The target is an oxidoreductase molybdopterin-binding domain-containing protein from Xanthomonadaceae.

Target sequence: MRMSWLFCGLLVAAGAVHAKEAPPANLLDPARIATLPRQQARMDVHGHPLQCEGVSLAALLRASGAMPATPLRGADLAKMVRIKARDGYQVAFSLGELDDTLGAREVLLSDRCDGQPLPAEDGPWRLLVPADHRAARAARQVERIEVGP

Starting minibinder sequence: MKEEEALELAEKLSEEIGKEYAKKKGISYEDAKEKLLSLMLTLIEAKFGGGKVSKEEYEKALAELAKIMDRVQYDISDAVEEEYDEFIKLVKLQ

All structures here, and all calls on whether binding rises, falls or holds, are computed rather than measured.

## Variant 1: positions 71, 74 and 84

On the binder, Arg71 goes to Tyr, Tyr74 to Asn and Tyr84 to Phe. In helix 3, Arg71 forms salt bridges with target Glu121 and Asp122, while Tyr74 rests against target Asp87 and Tyr89. Tyr84, in helix 4, hydrogen-bonds to the backbone of target His46.

This variant is predicted to bind worse than the starting design. It has no reliable placement on the target, so its contacts are unknown. Losing the charge at 71 or the hydroxyl at 84 could hurt, but the mutations can't be separated.

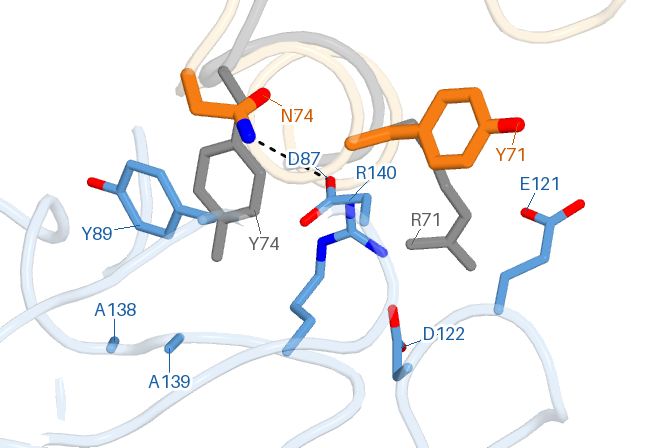
Arg71 to Tyr and Tyr74 to Asn near target Asp87, Tyr89, Glu121 and Asp122, with old side chains gray, new ones orange and target residues blue. These views use one predicted model apiece and draw its polar contacts as dashes; the text follows the consensus of the predictions, so the two can differ.

## Variant 2: positions 71 and 88

The binder mutations are Arg71 to Lys, opposite target Glu121 and Asp122, and Ile88 to Gln, at a helix 4 position that grazes target His46 and Gly47.

The predicted consequence is weaker binding than the start, with no dependable pose. Lysine keeps the charge, so arginine's reach and broad hydrogen-bonding group may matter too, though the polar residue at 88 could equally be responsible.

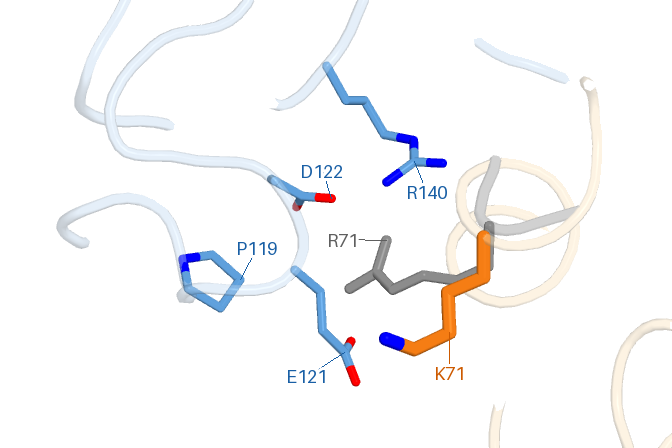
Arg71 to Lys, overlaid on the earlier design's pose, with target Glu121, Asp122 and Arg140.

## Variant 3: positions 63 and 71

Binder helix 3 takes Ala63 to Ile and Arg71 to Leu. Ala63 sits against target His48, and Arg71 pairs with the target's Glu121 and Asp122.

The computed verdict is reduced binding, so the start remains the best design so far. No clear binding mode emerges. Leucine cannot form salt bridges, and a branched isoleucine may crowd His48.

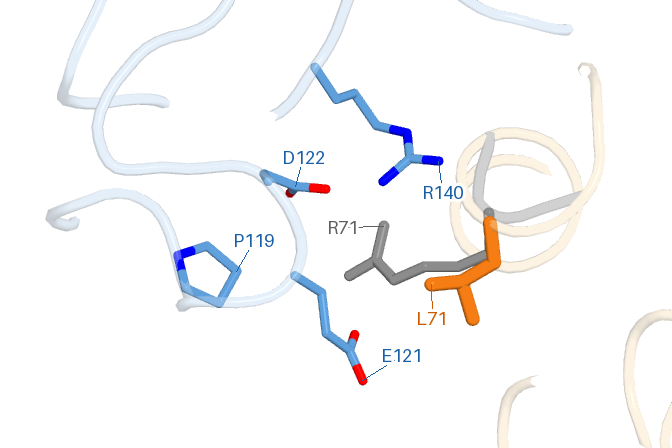
Arg71 to Leu, superimposed on the earlier design's pose, beside target Glu121, Asp122 and Arg140.

## Variant 4: positions 69 and 74

Next come Met69 to Ala and Tyr74 to Lys in the binder. Met69 leans on target His46. Tyr74 contacts target Asp87 and Tyr89 and hydrogen-bonds to the backbone of target Arg140.

Predicted affinity shows no real departure from the start, and neither mutation is kept. Ala69 still touches His46, Lys74 trades the tyrosine's contacts for a salt bridge to Asp87, and binder Asp70 gains contact with target Val45. The new charge pair may roughly offset what is lost.

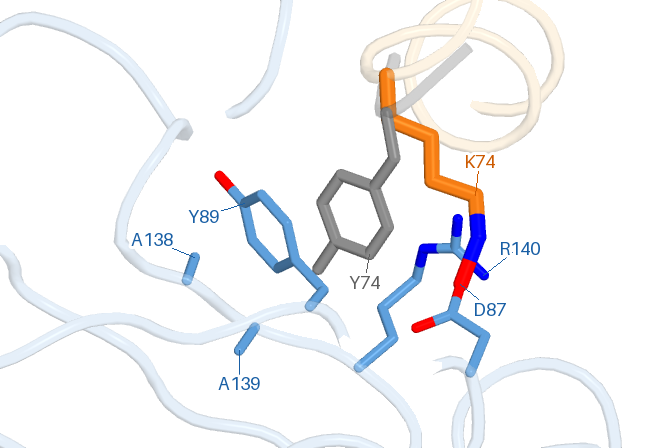
Tyr74 to Lys with target Asp87, Tyr89 and Arg140.

## Variant 5: positions 63 and 84

This one changes binder Ala63 to Gln and Tyr84 to His. Ala63 meets target His48, while Tyr84 lies against target His46 and bonds to its backbone.

The variant is expected to bind worse than the start, and its position on the target is uncertain. Histidine may be too short to replace the tyrosine's hydrogen bond, or glutamine too large for position 63.

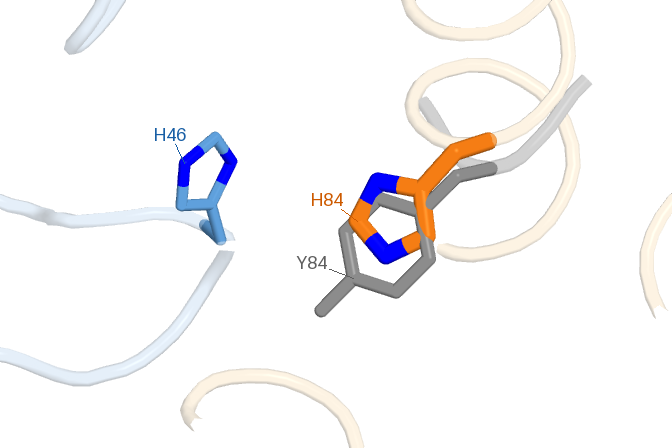
Tyr84 to His next to target His46.

## Variant 6: position 74

The only mutation is binder Tyr74 to Arg, replacing the ring that lies against target Asp87 and Tyr89.

The modelled consequence is stronger binding, making this the best design so far. Arg74 forms a salt bridge with Asp87 and keeps contact with Tyr89. That combination probably explains the gain, since tyrosine lacks the charge and the lysine in variant 4 makes only the salt bridge.

There are apparent costs. Arg74 sits near the like-charged target Arg140, binder Asp70 loses its packing against Arg140 while keeping their salt bridge, and binder Glu81 loses its salt bridge to target Arg134.

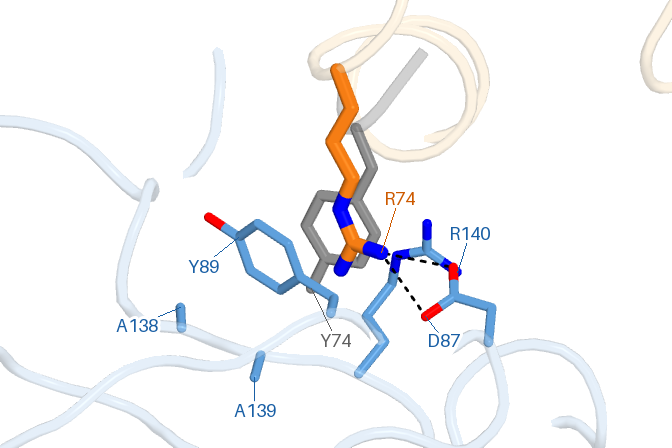
Tyr74 to Arg among target Asp87, Tyr89 and Arg140.

## Variant 7: positions 70, 84 and 88

With Arg74 carried forward, the binder takes Asp70 to Gly, Tyr84 to Phe and Ile88 to Met. Asp70, in helix 3, forms salt bridges with target Arg126 and Arg140. All the replaced residues touch target His46, Ile88 only lightly.

The verdict is a large predicted reduction in binding against the best design so far, with no trustworthy pose. Glycine is a natural suspect because it removes the carboxylate and tends to destabilize helices, but the Tyr84 hydroxyl disappears too.

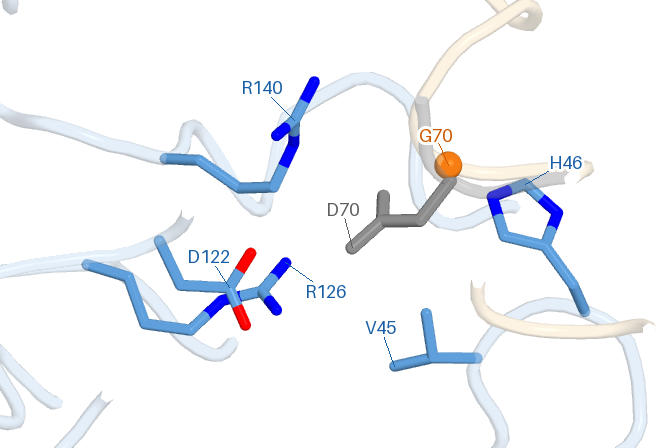
Asp70 to Gly with target His46, Arg126 and Arg140.

## Variant 8: positions 8 and 81

The binder mutations are Glu8 to Arg in helix 1 and Glu81 to Leu in helix 4. Glu8 has no consistent target contact, and Glu81 now only brushes target Arg134.

Predicted affinity improves on the best design so far, and both mutations carry forward. Neither new residue steadily touches the target, and binder Asp70 loses its contact with target His46, so the contacts don't explain the gain.

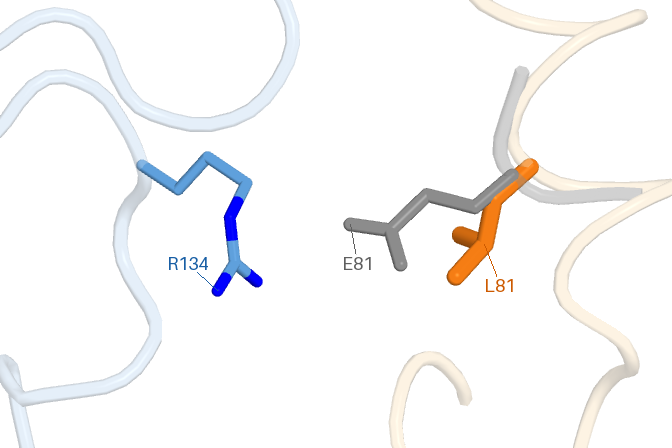
Glu81 to Leu near target Arg134.

## Variant 9: positions 39, 73 and 86

Here binder Leu39 goes to Ala in helix 2, Gln73 to His in helix 3 and Glu86 to Arg in helix 4. Only Gln73 engages the target, touching His46 and hydrogen-bonding to it.

This variant is predicted to bind about as well as the best design so far, and it is not kept. His73 stays against His46 without the hydrogen bond. Elsewhere, binder Lys25 gains a salt bridge to target Glu121 and binder Asp70 touches His46 again, so gains and losses may cancel.

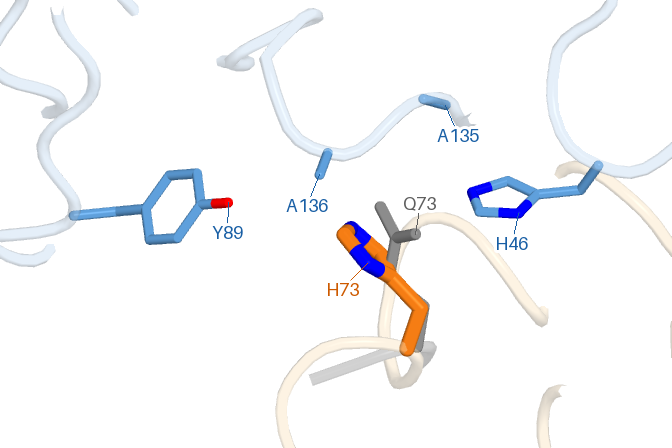
Gln73 to His with target His46, Tyr89, Ala135 and Ala136.

## Variant 10: positions 66 and 74

Binder helix 3 gets Ala66 to Leu and Arg74 to Leu. Ala66 nestles against target His46 and His48, and Arg74 engages target Asp87 and Tyr89.

The expected consequence is much weaker binding than the best design so far. The complex is too uncertain to read contacts from. Leucine at 74 cannot pair with Asp87, and at 66 it may be too bulky to fit beside the histidines.

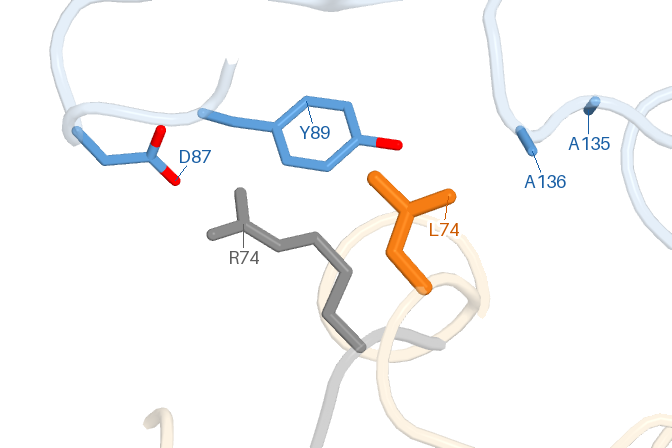
Arg74 to Leu beside target Asp87 and Tyr89.

## Variant 11: positions 69 and 71

Aromatics enter the binder through Met69 to Tyr and Arg71 to Trp. Met69 contacts target His46, while Arg71 bridges to target Glu121 and Asp122.

The computed verdict is sharply reduced binding relative to the best design so far, without a credible pose. Tryptophan offers the acidic pair no countercharge, and either ring could obstruct the approach of helix 3.

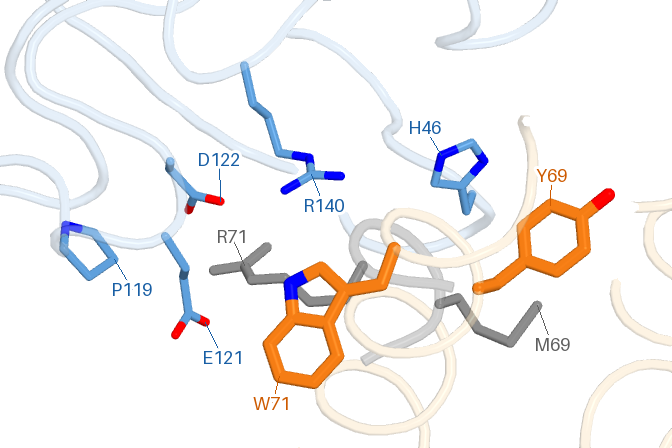
Arg71 to Trp and Met69 to Tyr with target His46, Glu121, Asp122 and Arg140.

## Variant 12: positions 43, 73 and 79

Binder Gln73 to His returns, now with Leu43 to Met in helix 2 and Ala79 to Glu in helix 4. Gln73 hydrogen-bonds to target His46, and the other residues make no lasting target contact.

Modelled affinity rises above the best design so far, and all three mutations are kept. His73 lies against His46 without a hydrogen bond, binder Asp70 regains contact with His46, and Met43 and Glu79 stay off the interface. Variant 9 shows the same changes at His46 with no net benefit, so His73 can't simply take the credit. The accompanying mutations presumably make the difference.

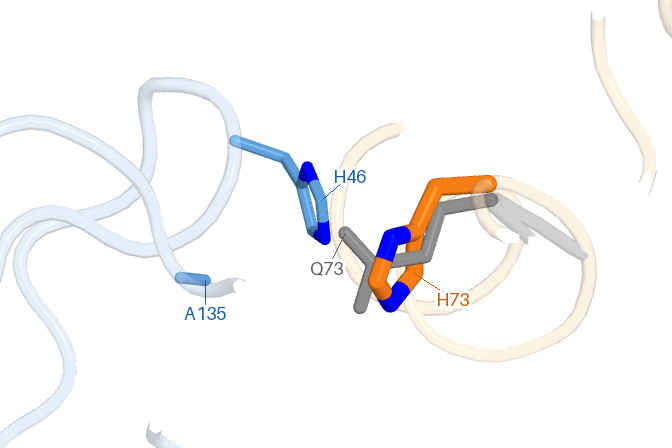
Gln73 to His beside target His46 and Ala135.

## Variant 13: positions 66 and 70

The binder changes are Ala66 to Gln and Asp70 to Gly. Both old residues touch target His46, and Asp70 also pairs with target Arg126 and Arg140.

This variant is predicted to bind far worse than the best design so far and cannot be placed reliably. Both variants carrying Gly70 fall steeply, which suggests that the aspartate matters, although neither isolates it. Glutamine at 66 may add crowding.

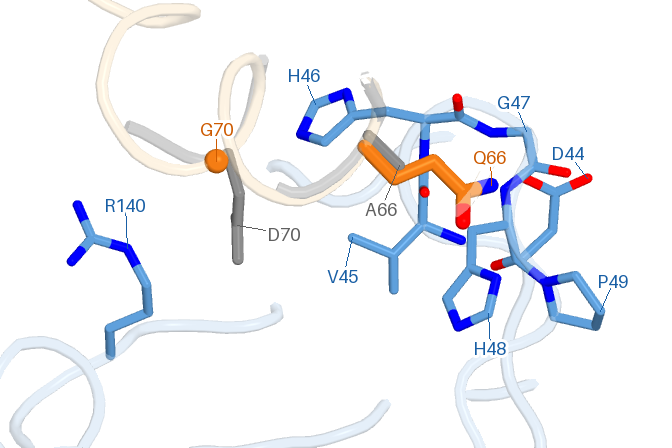
Asp70 to Gly and Ala66 to Gln, overlaid on the earlier design's pose, with target His46, His48 and Arg140.

## Variant 14: positions 36 and 76

Two binder side chains shrink: Leu36 to Ala in helix 2 and Ile76 to Val in the loop after helix 3. Neither has a persistent target contact.

The predicted consequence is stronger binding, and this becomes the best design so far. The new residues also stay out of the interface, but binder Asp70 gains a hydrogen bond to target His46. Repacking within the binder might adjust how helix 3 meets the target, though neither mutation is tested alone.

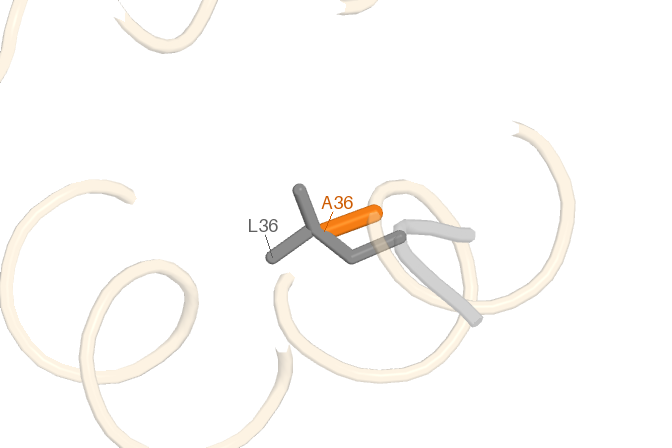
Leu36 to Ala, with no target residue close enough to draw.

## Variant 15: positions 8, 45 and 74

Now binder Arg8 goes to Lys, Glu45 to Lys and Arg74 to Asn. Arg8 in helix 1 and Glu45 in helix 2 lie outside the interface, while Arg74 pairs with target Asp87 and touches target Tyr89.

The modelled verdict is greatly reduced binding against the best design so far. Asn74 touches Tyr89 and hydrogen-bonds to it, but the Asp87 salt bridge is gone. That loss is the likeliest cause, since neither lysine steadily contacts the target.

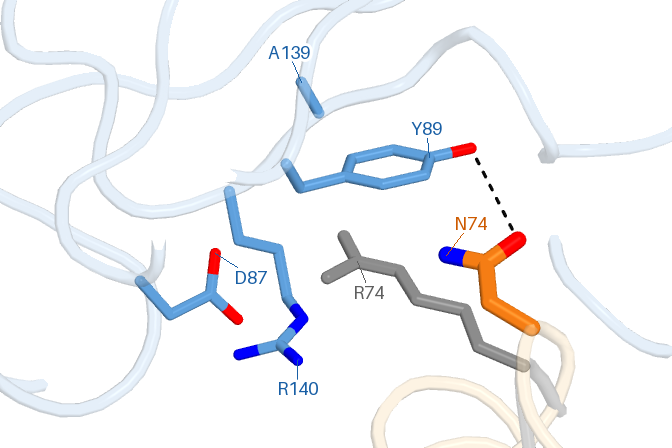
Arg74 to Asn with target Asp87, Tyr89 and Arg140.

## Variant 16: positions 62, 71 and 73

Binder helix 3 takes Leu62 to Val, Arg71 to His and His73 to Met. Leu62 covers target Gly47 and His48, Arg71 pairs with target Glu121 and Asp122, and His73 meets target His46.

Predicted affinity falls well below the best design so far. Val62 reaches only His48, while Met73 keeps His46 and adds target Ala135 and Ala136. His71 still touches Glu121 and hydrogen-bonds to target Arg140, but makes no salt bridges. Histidine is shorter than arginine and mostly neutral, so lost charge pairing plausibly contributes, along with reduced packing at 62.

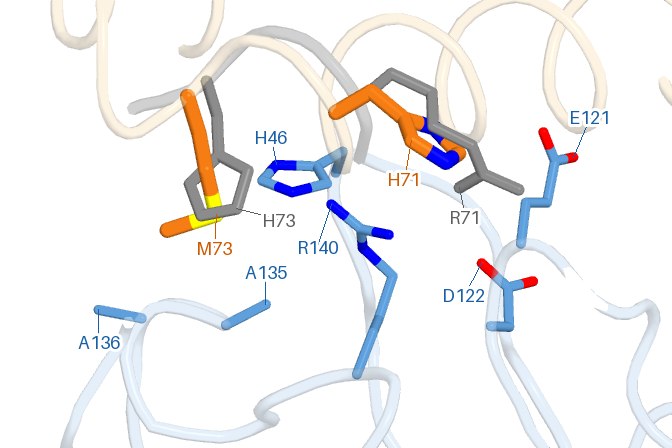
Arg71 to His and His73 to Met with target His46, Glu121, Asp122, Ala135, Ala136 and Arg140.

## Variant 17: positions 74 and 83

This pairs binder Arg74 to Phe with Glu83 to Leu. Arg74 contacts target Asp87 and Tyr89, whereas Glu83, in helix 4, has no regular partner on the target.

The variant is expected to bind much worse than the best design so far. Phe74 rests against target Tyr89 and Ala136, and Leu83 remains off the interface. As with asparagine, keeping Tyr89 apparently cannot make up for losing Asp87.

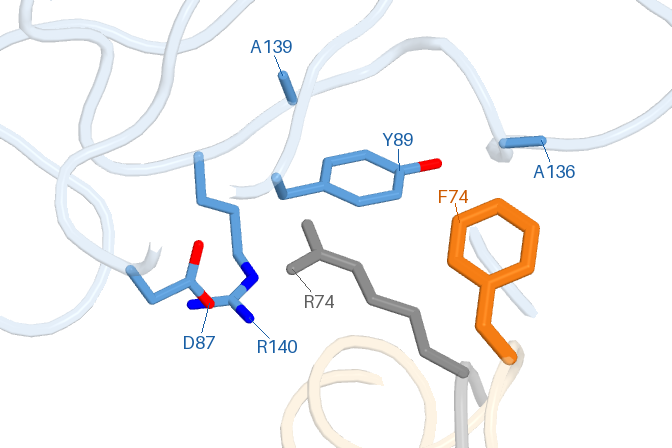
Arg74 to Phe near target Asp87, Tyr89 and Ala136.

## Variant 18: positions 66 and 88

The binder mutations are Ala66 to Ser and Ile88 to Glu. Both old residues make only glancing contacts, Ala66 with target Val45, His46 and His48, and Ile88 with target His46 and Gly47.

The computed consequence is far weaker binding than the best design so far, with no well-defined pose. Such light contacts don't explain so large a drop. Polar groups may be costly to bury here, or may disturb the binder's own fold.

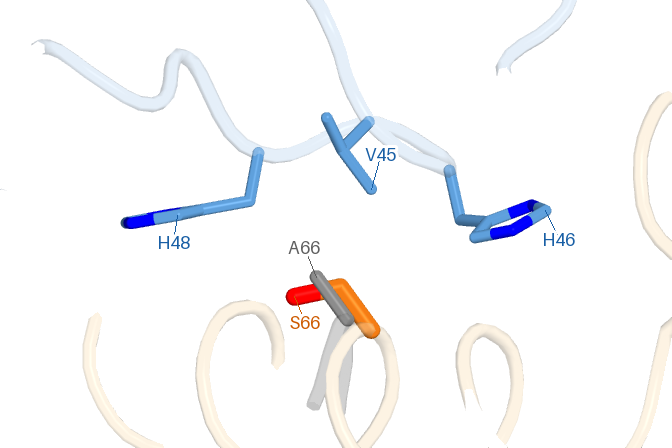
Ala66 to Ser beside target Val45, His46 and His48.

## The resulting design

The overall best is variant 14, which has a confidently modelled interface and is predicted to bind far better than the start. It carries Glu8 to Arg, Leu36 to Ala, Leu43 to Met, Gln73 to His, Tyr74 to Arg, Ile76 to Val, Ala79 to Glu and Glu81 to Leu.

Final sequence: MKEEEALRLAEKLSEEIGKEYAKKKGISYEDAKEKALSLMLTMIEAKFGGGKVSKEEYEKALAELAKIMDRVHRDVSDEVLEEYDEFIKLVKLQ

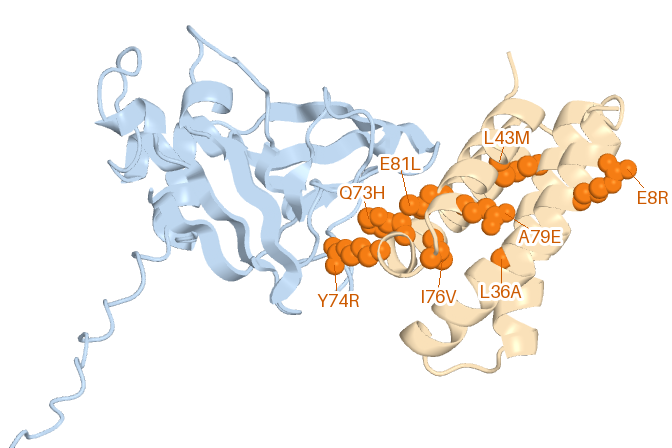
The whole final complex, with the target pale blue, the binder pale orange and side chains that differ from the start as orange spheres.

## What this target wants

The predictions favor a helix that matches the target's charges locally. Binder Asp70 pairs with target Arg126 and Arg140, and binder Arg71 with target Glu121 and Asp122, with binder Lys25 also reaching Glu121. Binder Arg74 pairs with target Asp87 while lying against target Tyr89. Arginine at 74 has the cleanest support, being the only mutation tested alone.

Around target His46, Gly47 and His48, the favored binder has leucine at 62, small alanines at 63 and 66, a hydrogen-bonding tyrosine at 84 and a nonpolar isoleucine at 88. Positions 69 and 73 also touch His46 and seem more tolerant, accepting methionine or alanine and glutamine or histidine, respectively. Positions outside the interface are worth exploring too, since several predicted gains involve them.

The predictions argue against glycine at 70, replacing Arg71 even with lysine, trading Arg74 for a neutral residue, enlarging 63 or 66, and replacing Tyr84 or Ile88. These warnings all come from combined mutations, so they are firmer for the combinations than for any single position.